Editing an antibody Fv against an Enterobacter acyltransferase

The target is an acyltransferase from the Enterobacter cloacae complex, possibly one domain of it: MLIKAFHKFGQILNTTIYKVLFKRLYVNPIKSHFFGVLTIEKEGEVVIEDLFRARRGMCINCKGGKIKIGKSVFFNNNVSINCQQSVSIGDNVLIGESVKIYDHDHDYRKGNIEKRDSFICSPVNIGHNVWIGSNVLILRGVTIGDNCIISAGSIVTKSIPSNNILIQKHISEYKEIKIL

The starting binder is an antibody Fv with a heavy chain (HC) and a light chain (LC): VH: DVQLQESGPSLVKPSQTLSLTCSVTGDSIEYGVWSWIRKFPGNRLEYMGFVLFEGETNYNPSLKSRISITRDTSKNQYYLDLNSVTTEDTATYYCANFPGAYWGQGTLVTVSA VL: DIVLTQSPATLSVTPGNSVSLSCRASQSIRKNLHWYQQKSHESPRLLIKYATTLQSGIPSRFSGSGSGTDFTLSINSVETEDFGMYFCQQATVFERTFGGGTKLEIK

Folding the sequences together gives this model.
């Protein structure tokens, strides 16, 4: 009880500090608050609606573009969003532990990795009432429709229509190590 | 081709624990949302709760002090335990998946001394 | 808590006529409303999912409409096999509630 009230106050304070530091962070810290790291660069914008909560290790990195998080969104431990163009999350979304979201990839055709500004971007959109399992990777250009469940450990490279459960089954192959 | 089937006692004495099993074939309960629902003699339906991947549960608040839903993924079964039953718990109990495309046949449980 | 109110409680209809059943939510549930039919001594049968999507294997005389708080199940040209109980259900991954039901009976 008392420890939870202390953590809530600390999150409100931390969120308020970020709001002061970043002019393009739009959030009501009383209604939506968090610990963790948030950065906004290159005229990026982050909008967080009411009732957002995150556990430890949240990282929101907006290096240009827009991040929009709807109402009643929960990030479990170590969730990160890495945005250069657009990442949107609807209402009532539960995101499991260690989920990573990227709307971009390095453009290996145009330059070397050392330039860091050679990216291919495609928007990521997550609908309403979505449950994303732990250790899911969501890659650029993916749209996840409303009322979806994404099974833990999925690597999401293709869009998922509304009202579906994504199940990625893994096949293991074992080969004996030769002893010479 | 998913099939669900309830099993357990048809008669339970007041104050005892009602325990039911849902056996699932044609899909793995490791994924998705797996529910218990009951229908009272007056045709009122009440969801009781569900279990989903990683074993997380959500219970109807009116039952929260008495209900437990568990699973055994090795047997592809999930379970209902309802403690301290009264005659008001007499109902037909169903297991079902989200959004309810697949239901078991239902099992009538009568709570009577 | 979301409350679903179904009306009317009982609806009498002559086979061949069309009917509409109402379900009203106490707050917006978007399109997260599902319709079930239950005949005597049978398990509930899903008819409409997500307010408007007809479940596979359900006759096209059934249709659903609405979003937000007001939802309607329509049955065009009621057949004798359609009599029974009809329930609406609010359900997402996270929340589930049933309405009180509408009994469809022969006039």
């Amino acid at each position: 009880m008392l420890i939870k009230a202390f953590h809530k106050f600390g999150q409100i304070l931390n969120t308020t500090i970020y709001k002061v530091l970043f002019k393009r962070l739009y959030v009501n810290p009383i209604k939506s608050h968090f610990f963790g790291v948030l950065t906004i660069e290159k005229e990026g914008e982050v909008v967080i609606e009411d009732l957002f909560r995150a556990r430890r290790g949240m990282c929101i990195n907006c290096k240009g573009g827009k991040i929009k998080i709807g109402k009643s969104v929960f990030f479990n431990n170590n969730v990160s969003i890495n945005c250069q163009q657009s990442v949107s999350i609807g209402d009532n979304v539960l995101i499991g532990e260690s989920v990573k979201i990227y709307d971009h990839d390095h453009d290996y055709r145009k330059g070397n990795i050392e330039k860091r500004d050679s990216f291919i971007c495609s928007p990521v959109n997550i609908g309403h009432n979505v449950w994303i399992g732990s250790n899911v990777l969501i890659l650029r250009g993916v749209t996840i429709g409303d009322n979806c469940i994404i099974s833990a450990g999925s690597i999401v490279t293709k869009s998922i229509p509304s009202n579906n459960i994504l199940i990625q089954k893994h096949i293991s192959e074992y080969k004996e190590i030769k002893i010479l | 081709d998913v099939q669900l089937q309830e099993s357990g006692p048809s008669l339970v004495k007041p104050s005892q624990t009602l325990s039911l099993t849902c056996s699932v074939t044609g899909d793995s309960i490791e994924y998705g949302v797996w529910s218990w629902i009951r229908k009272f003699p007056g045709n009122r339906l009440e969801y009781m709760g569900f279990v989903l991947f990683e074993g997380e549960t959500n219970y109807n608040p009116s039952l929260k002090s008495r209900i437990s839903i568990t699973r055994d993924t090795s047997k592809n079964q999930y379970y209902l335990d309802l403690n301290s039953v009264t005659t008001e718990d007499t109902a037909t109990y169903y297991c079902a998946n989200f959004p309810g495309a697949y239901w078991g046949q239902g099992t009538l449980v009568t709570v009577s001394a | 808590d979301i409350v679903l109110t179904q009306s009317p409680a009982t609806l009498s209809v002559t086979p061949g006529n069309s009917v509409s059943l109402s379900c009203r939510a106490s707050q917006s549930i978007r399109k997260n409303l599902h319709w079930y039919q239950q005949k005597s001594h049978e398990s509930p049968r899903l008819l409409i999912k997500y307010a408007t999507t007809l479940q596979s294997g359900i006759p096209s005389r059934f249709s659903g409409s609405g979003s937000g708080t007001d939802f309607t199940l329509s049955i065009n040209s009621v057949e004798t096999e359609d009599f029974g109980m009809y329930f609406c259900q609010q359900a997402t991954v996270f929340e589930r509630t049933f309405g009180g039901g509408t009994k469809l009976e022969i006039k």

The site on the target combines strands and loops. The strands supply Leu94, Val130, Trp131, Cys148 and Ile149. The loops supply Asp91, Asn92, His128, Asn129, Ser134, Asn147, Ser151, Ala152, Asn163, Ile165, Leu166, Ile167 and Lys169.

Every structure and binding outcome here is computed, and nothing has been measured. Binder residues always carry HC or LC and are numbered sequentially along each chain, so residues without a prefix belong to the target. Each trial edits the running best. At first that is the starting design, which cannot be placed on the target with confidence.

1. Which way does the predicted affinity move with LC p.Phe94Val, in CDR-L3? Downward. The edit trades an aromatic ring for a small branched side chain, leaving less surface to bury. That may be the cost, but neither version has a reliable pose in which to check. The starting design remains the running best.

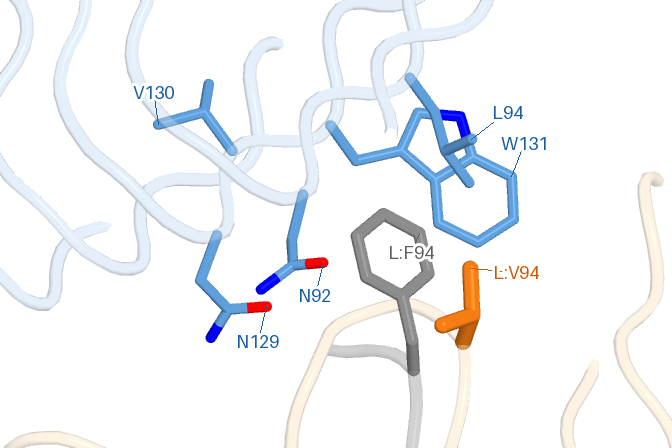
LC p.Phe94Val near target Leu94, Asn129, Val130 and Trp131, with the old side chain in gray, the new one in orange and the target's residues in blue. The close-ups each come from a single predicted structure, whose polar contacts are dashed; the text counts only contacts that most of the models share.

2. Suppose someone claims that LC p.Asn32Phe, in CDR-L1, makes a better binder than the running best. Do you agree? Disagree; it is predicted to bind worse. An amide that can donate and accept hydrogen bonds gives way to a bulky nonpolar ring. The placement is uncertain before and after, so no particular contact can be blamed, and the edit is dropped.

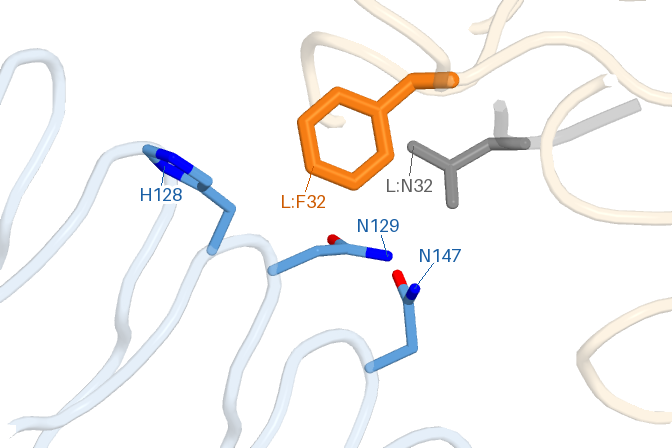
LC p.Asn32Phe with target His128, Asn129 and Asn147.

3. Would you class binding after HC p.Glu56Trp, in CDR-H2, as increased, decreased or unchanged? Decreased, by prediction. Tryptophan removes a negative charge and offers a broad surface, but such a surface helps only if it has somewhere to fit. The Fv still finds no convincing pose, and HC Glu56 stays.

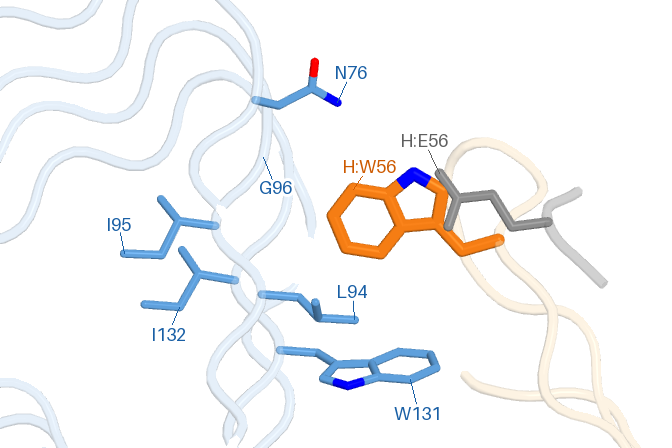
HC p.Glu56Trp with target residues including Leu94, Trp131 and Ile132.

4. What is the verdict on HC p.Val33Met, in CDR-H1, together with LC p.Asn32Glu? Unfavourable, with weaker predicted binding. One edit lengthens a hydrophobic side chain, and the other puts a charge where a neutral amide was. With two changes and no dependable structure, we cannot divide the responsibility. Neither is kept.

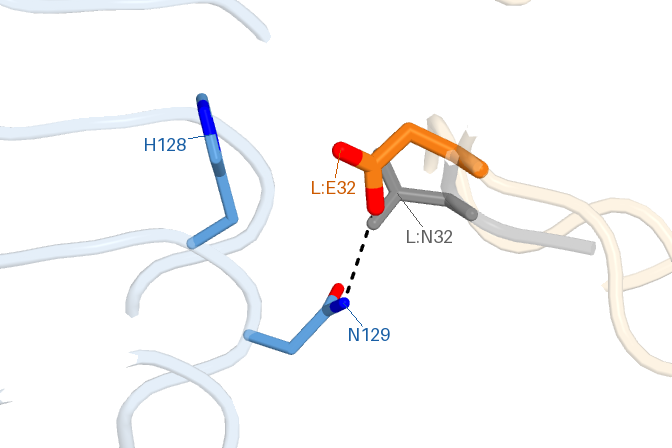
LC p.Asn32Glu with target His128 and Asn129, the old binder laid onto the new pose.

5. Where does LC p.Val93Asn, in CDR-L3, take the modelled affinity? Down. The side chain changes little in size but turns from hydrophobic to polar. This position may prefer a nonpolar group, although the pose is too uncertain to show why. LC Val93 stays.

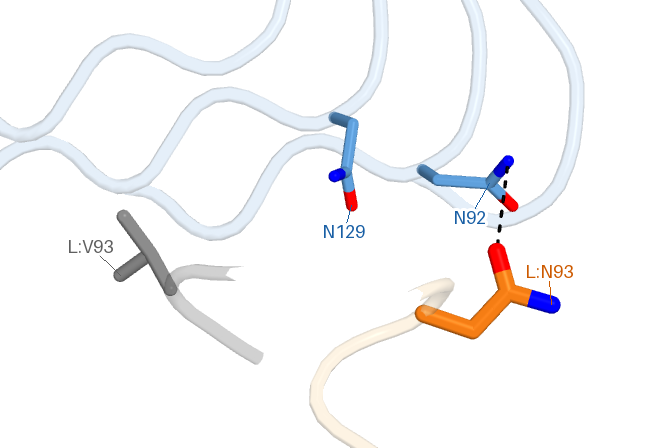
LC p.Val93Asn with target Asn92 and Asn129, the old binder laid onto the new pose.

6. Would you agree that HC p.Leu52Phe, in CDR-H2, plus LC p.Val93Arg improves on the running best? No; the pair is expected to bind less well. Both side chains grow, and one gains a positive charge. This fits a preference for something compact and nonpolar at LC 93, but the HC edit could equally be responsible, and there are no trustworthy contacts to consult. Both are discarded.

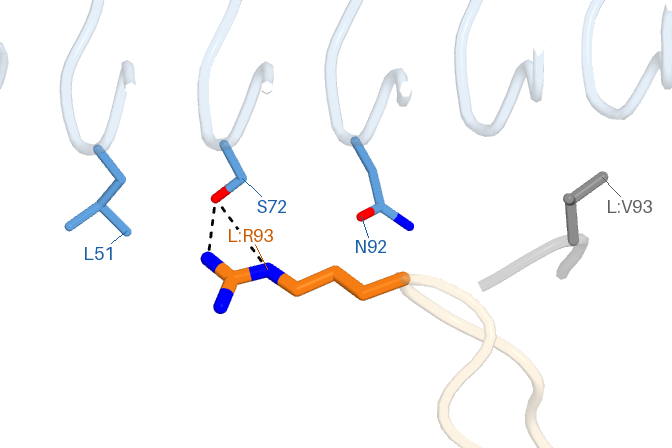
LC p.Val93Arg with target Leu51, Ser72 and Asn92, the old binder laid onto the new pose.

7. Is binding increased, decreased or unchanged by LC p.Thr92Leu, in CDR-L3? The computed binding is decreased. Leucine is larger than threonine and lacks its hydroxyl, and either difference could matter. The model remains unsure where the Fv sits, so the starting design is still the running best.

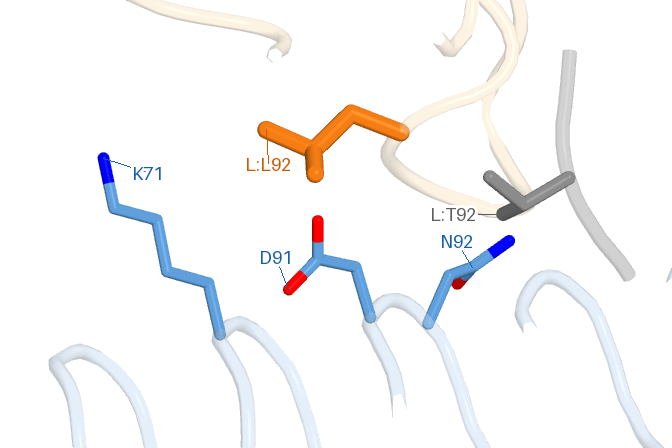
LC p.Thr92Leu with target Lys71, Asp91 and Asn92, the old binder laid onto the new pose.

8. How should we judge HC p.Glu54Leu, in CDR-H2? Neutral, with predicted binding about the same. The variant does have a pose we can read, in which HC Leu54 rests against Ala152. A nonpolar side chain is a reasonable partner for alanine's methyl group, but so small a contact apparently brings no net gain. The edit is not carried forward.

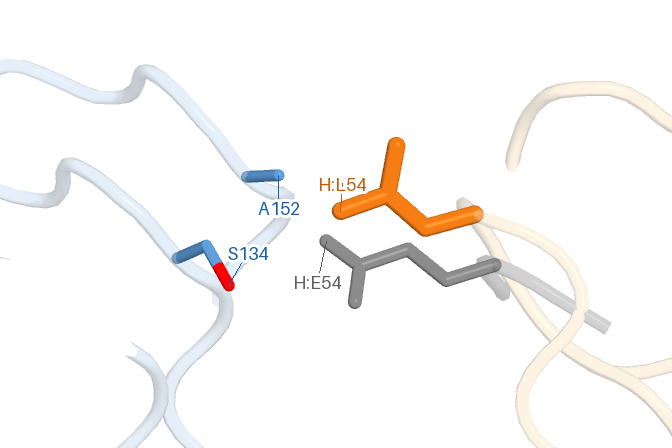
HC p.Glu54Leu with target Ser134 and Ala152.

9. In which direction does the expected affinity move with HC p.Phe53Met, in CDR-H2, and LC p.Asn32Ser? Upward. Where the running best has no settled pose, this variant puts HC Met53 against Ile167 and lets LC Ser32 hydrogen-bond to Asn129. Flexible methionine may fit around a branched isoleucine more easily than a rigid ring can, and serine's hydroxyl suits an amide partner. The trial cannot separate their contributions. Both edits enter the new running best.

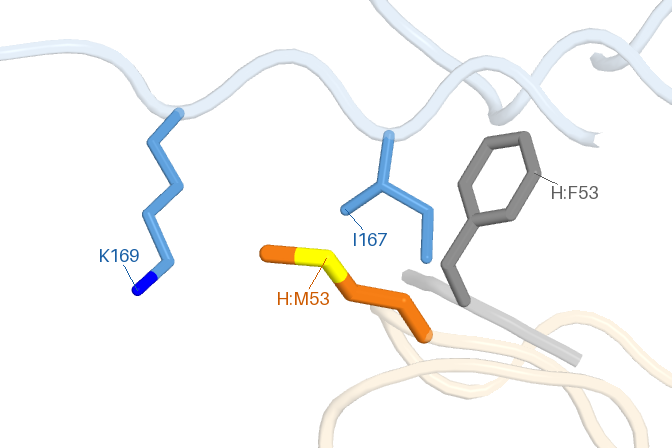
HC p.Phe53Met with target Ile167 and Lys169, the old binder laid onto the new pose.

10. Take the claim that HC p.Tyr31Asp, in CDR-H1, gives a better binder than the running best. Agree or disagree? Agree; it is predicted to bind better. HC Tyr31 lies against Ile167 and Lys169 and hydrogen-bonds to the lysine. HC Asp31 gives up that packing and forms a salt bridge with Lys169. Elsewhere, HC Glu56 gains a hydrogen bond to Ser134, and HC Phe98 in CDR-H3 comes to rest on Ile149. The charge pair and these new contacts plausibly outweigh the loss of the ring. This variant becomes the running best.

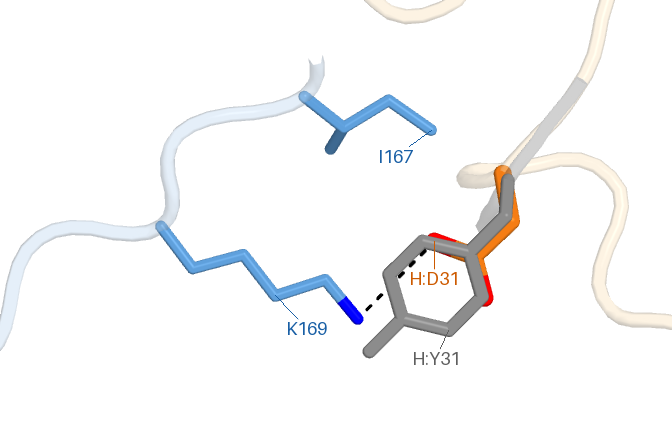
HC p.Tyr31Asp with target Ile167 and Lys169.

11. How would you classify binding after HC p.Asp31Asn with LC p.Ser32Asn: increased, decreased or unchanged? Greatly increased, in the prediction. HC Asn31 holds Lys169 by a hydrogen bond in place of the salt bridge. LC 32, back to its original asparagine, switches its hydrogen bond from Asn129 to Asn147. The neighbours shift too: HC Val33 now packs against Ile165, HC Glu54 bonds to the backbone of Ala152, and LC Thr92 meets Asn129. Lost are the bond from HC Glu56 to Ser134, the packing of LC Tyr50 on Asn147, and the backbone bond from LC Ala91 to Asn129. The two amides may allow a better overall seating, though neither can be credited alone. Both are carried forward.

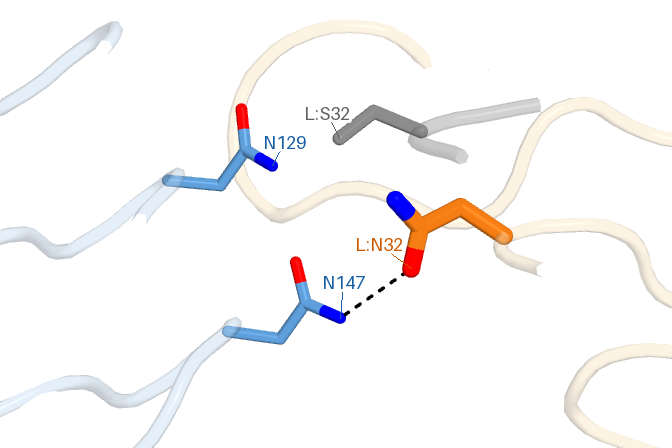
LC p.Ser32Asn with target Asn129 and Asn147.

12. What is your verdict on HC p.Asn31Asp combined with LC p.Thr92Tyr? Strongly unfavourable, with far weaker modelled binding. HC Asp31 regains the salt bridge to Lys169 and touches Ile167. Whereas LC Thr92 packs on Asn129, LC Tyr92 hydrogen-bonds to Asp91, lies against Asn92 and bonds to it through the backbone. LC Ala91 recovers its backbone bond to Asn129, but LC Val93 leaves Asn147 and Ile149 for Asn92. The new polar contacts may therefore come at the price of displacing CDR-L3 from a better seat. Either edit could contribute, and neither is kept.

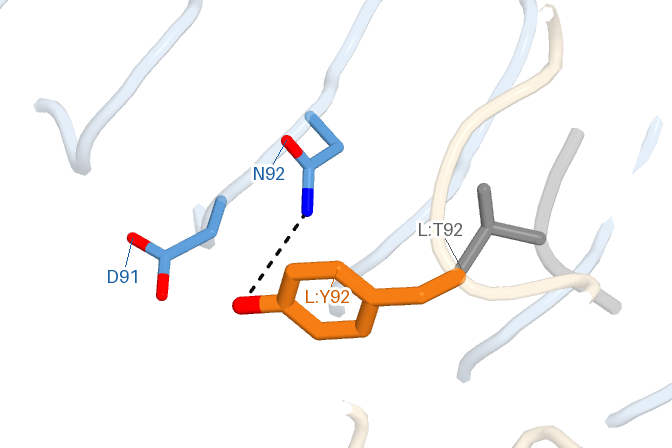
LC p.Thr92Tyr with target Asp91 and Asn92, the old binder laid onto the new pose.

13. Which way does the computed affinity go with LC p.Phe94Ile? Steeply downward. LC Phe94 packs against Leu94, Asn129, Val130 and Trp131, while LC Ile94 reaches only Leu94. HC Glu56 regains its hydrogen bond to Ser134, which evidently does not compensate. Taken with the valine in trial 1, this suggests that being hydrophobic is not enough here, and that the broad, flat ring is needed to span the patch. LC Phe94 stays.

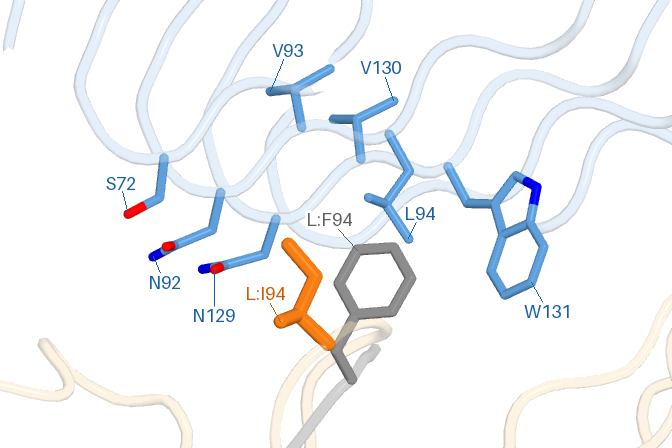
LC p.Phe94Ile with target residues including Leu94, Asn129, Val130 and Trp131.

14. Would you accept that HC p.Glu30Asp with HC p.Asn31Ser, both in CDR-H1, beats the running best? No; it is predicted to bind far worse. HC 30 only grazes Ile167 and Lys169 with either acid. HC Ser31 loses the asparagine's hydrogen bond to Lys169 and merely brushes Ile165 and Ile167. HC Val33 also comes off Ile165, and HC Phe98 off Ile149. Serine may be too short to hold this edge of the interface, although the edits are not tested separately. Both are dropped.

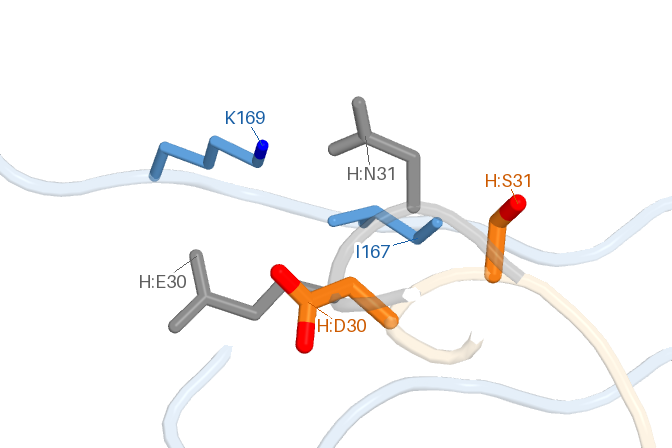
HC p.Glu30Asp and HC p.Asn31Ser with target Ile167 and Lys169.

The overall best is the design from trial 11, which has a confidently modelled interface and is predicted to bind far better than the start. Because LC 32 returns to asparagine, its only net edits are HC p.Tyr31Asn and HC p.Phe53Met.

Its sequence is: VH: DVQLQESGPSLVKPSQTLSLTCSVTGDSIENGVWSWIRKFPGNRLEYMGFVLMEGETNYNPSLKSRISITRDTSKNQYYLDLNSVTTEDTATYYCANFPGAYWGQGTLVTVSA VL: DIVLTQSPATLSVTPGNSVSLSCRASQSIRKNLHWYQQKSHESPRLLIKYATTLQSGIPSRFSGSGSGTDFTLSINSVETEDFGMYFCQQATVFERTFGGGTKLEIK

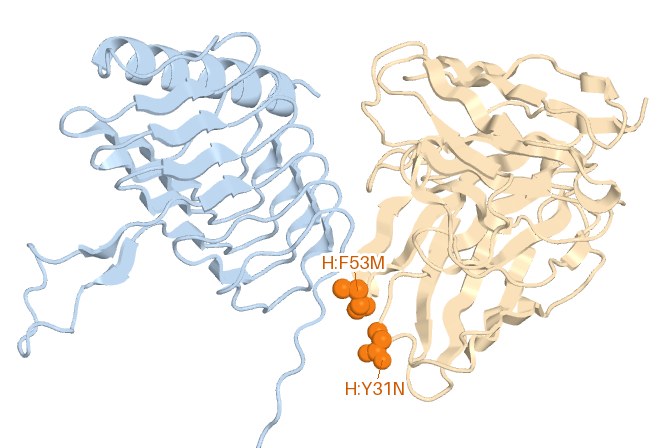
The whole final complex, with the target in pale blue, the binder in pale orange and the side chains that differ from the start as orange spheres.

So what does this target want from a binder? The predictions favour a well-fitted, largely nonpolar centre around Trp131 and Ile149. LC Phe94 supplies an aromatic ring across Leu94, Asn129, Val130 and Trp131, and compact LC Val93 touches both Trp131 and Ile149. HC Phe50, HC Leu52, HC Glu56 and HC Asn58 also lie against Trp131, while HC Leu52 and HC Phe98 cover Ile149. Beside this centre, flexible HC Met53 packs on Ser151, Ile165 and Ile167, with HC Val33 also on Ile165.

Around the edge, the predictions favour modest polar side chains that reach their partners: HC Asn31 to Lys169, LC Asn32 to Asn147, HC Glu54 to Ser151 and the Ala152 backbone, and LC Thr92 against Asn129. LC Arg30 on His128 and LC Tyr50 on Asn163 complete the rim.

The predictions argue most clearly against replacing the LC Phe94 ring with a smaller branched side chain. They also disfavour asparagine at LC 93, leucine at LC 92 and large aromatics at LC 32 or HC 56, though those results come from uncertain poses. Tyrosine at LC 92 and serine at HC 31 are suspect, but each appears only alongside another edit. Finally, an added salt bridge or hydrogen bond is no guarantee of better predicted binding when the surrounding packing is lost.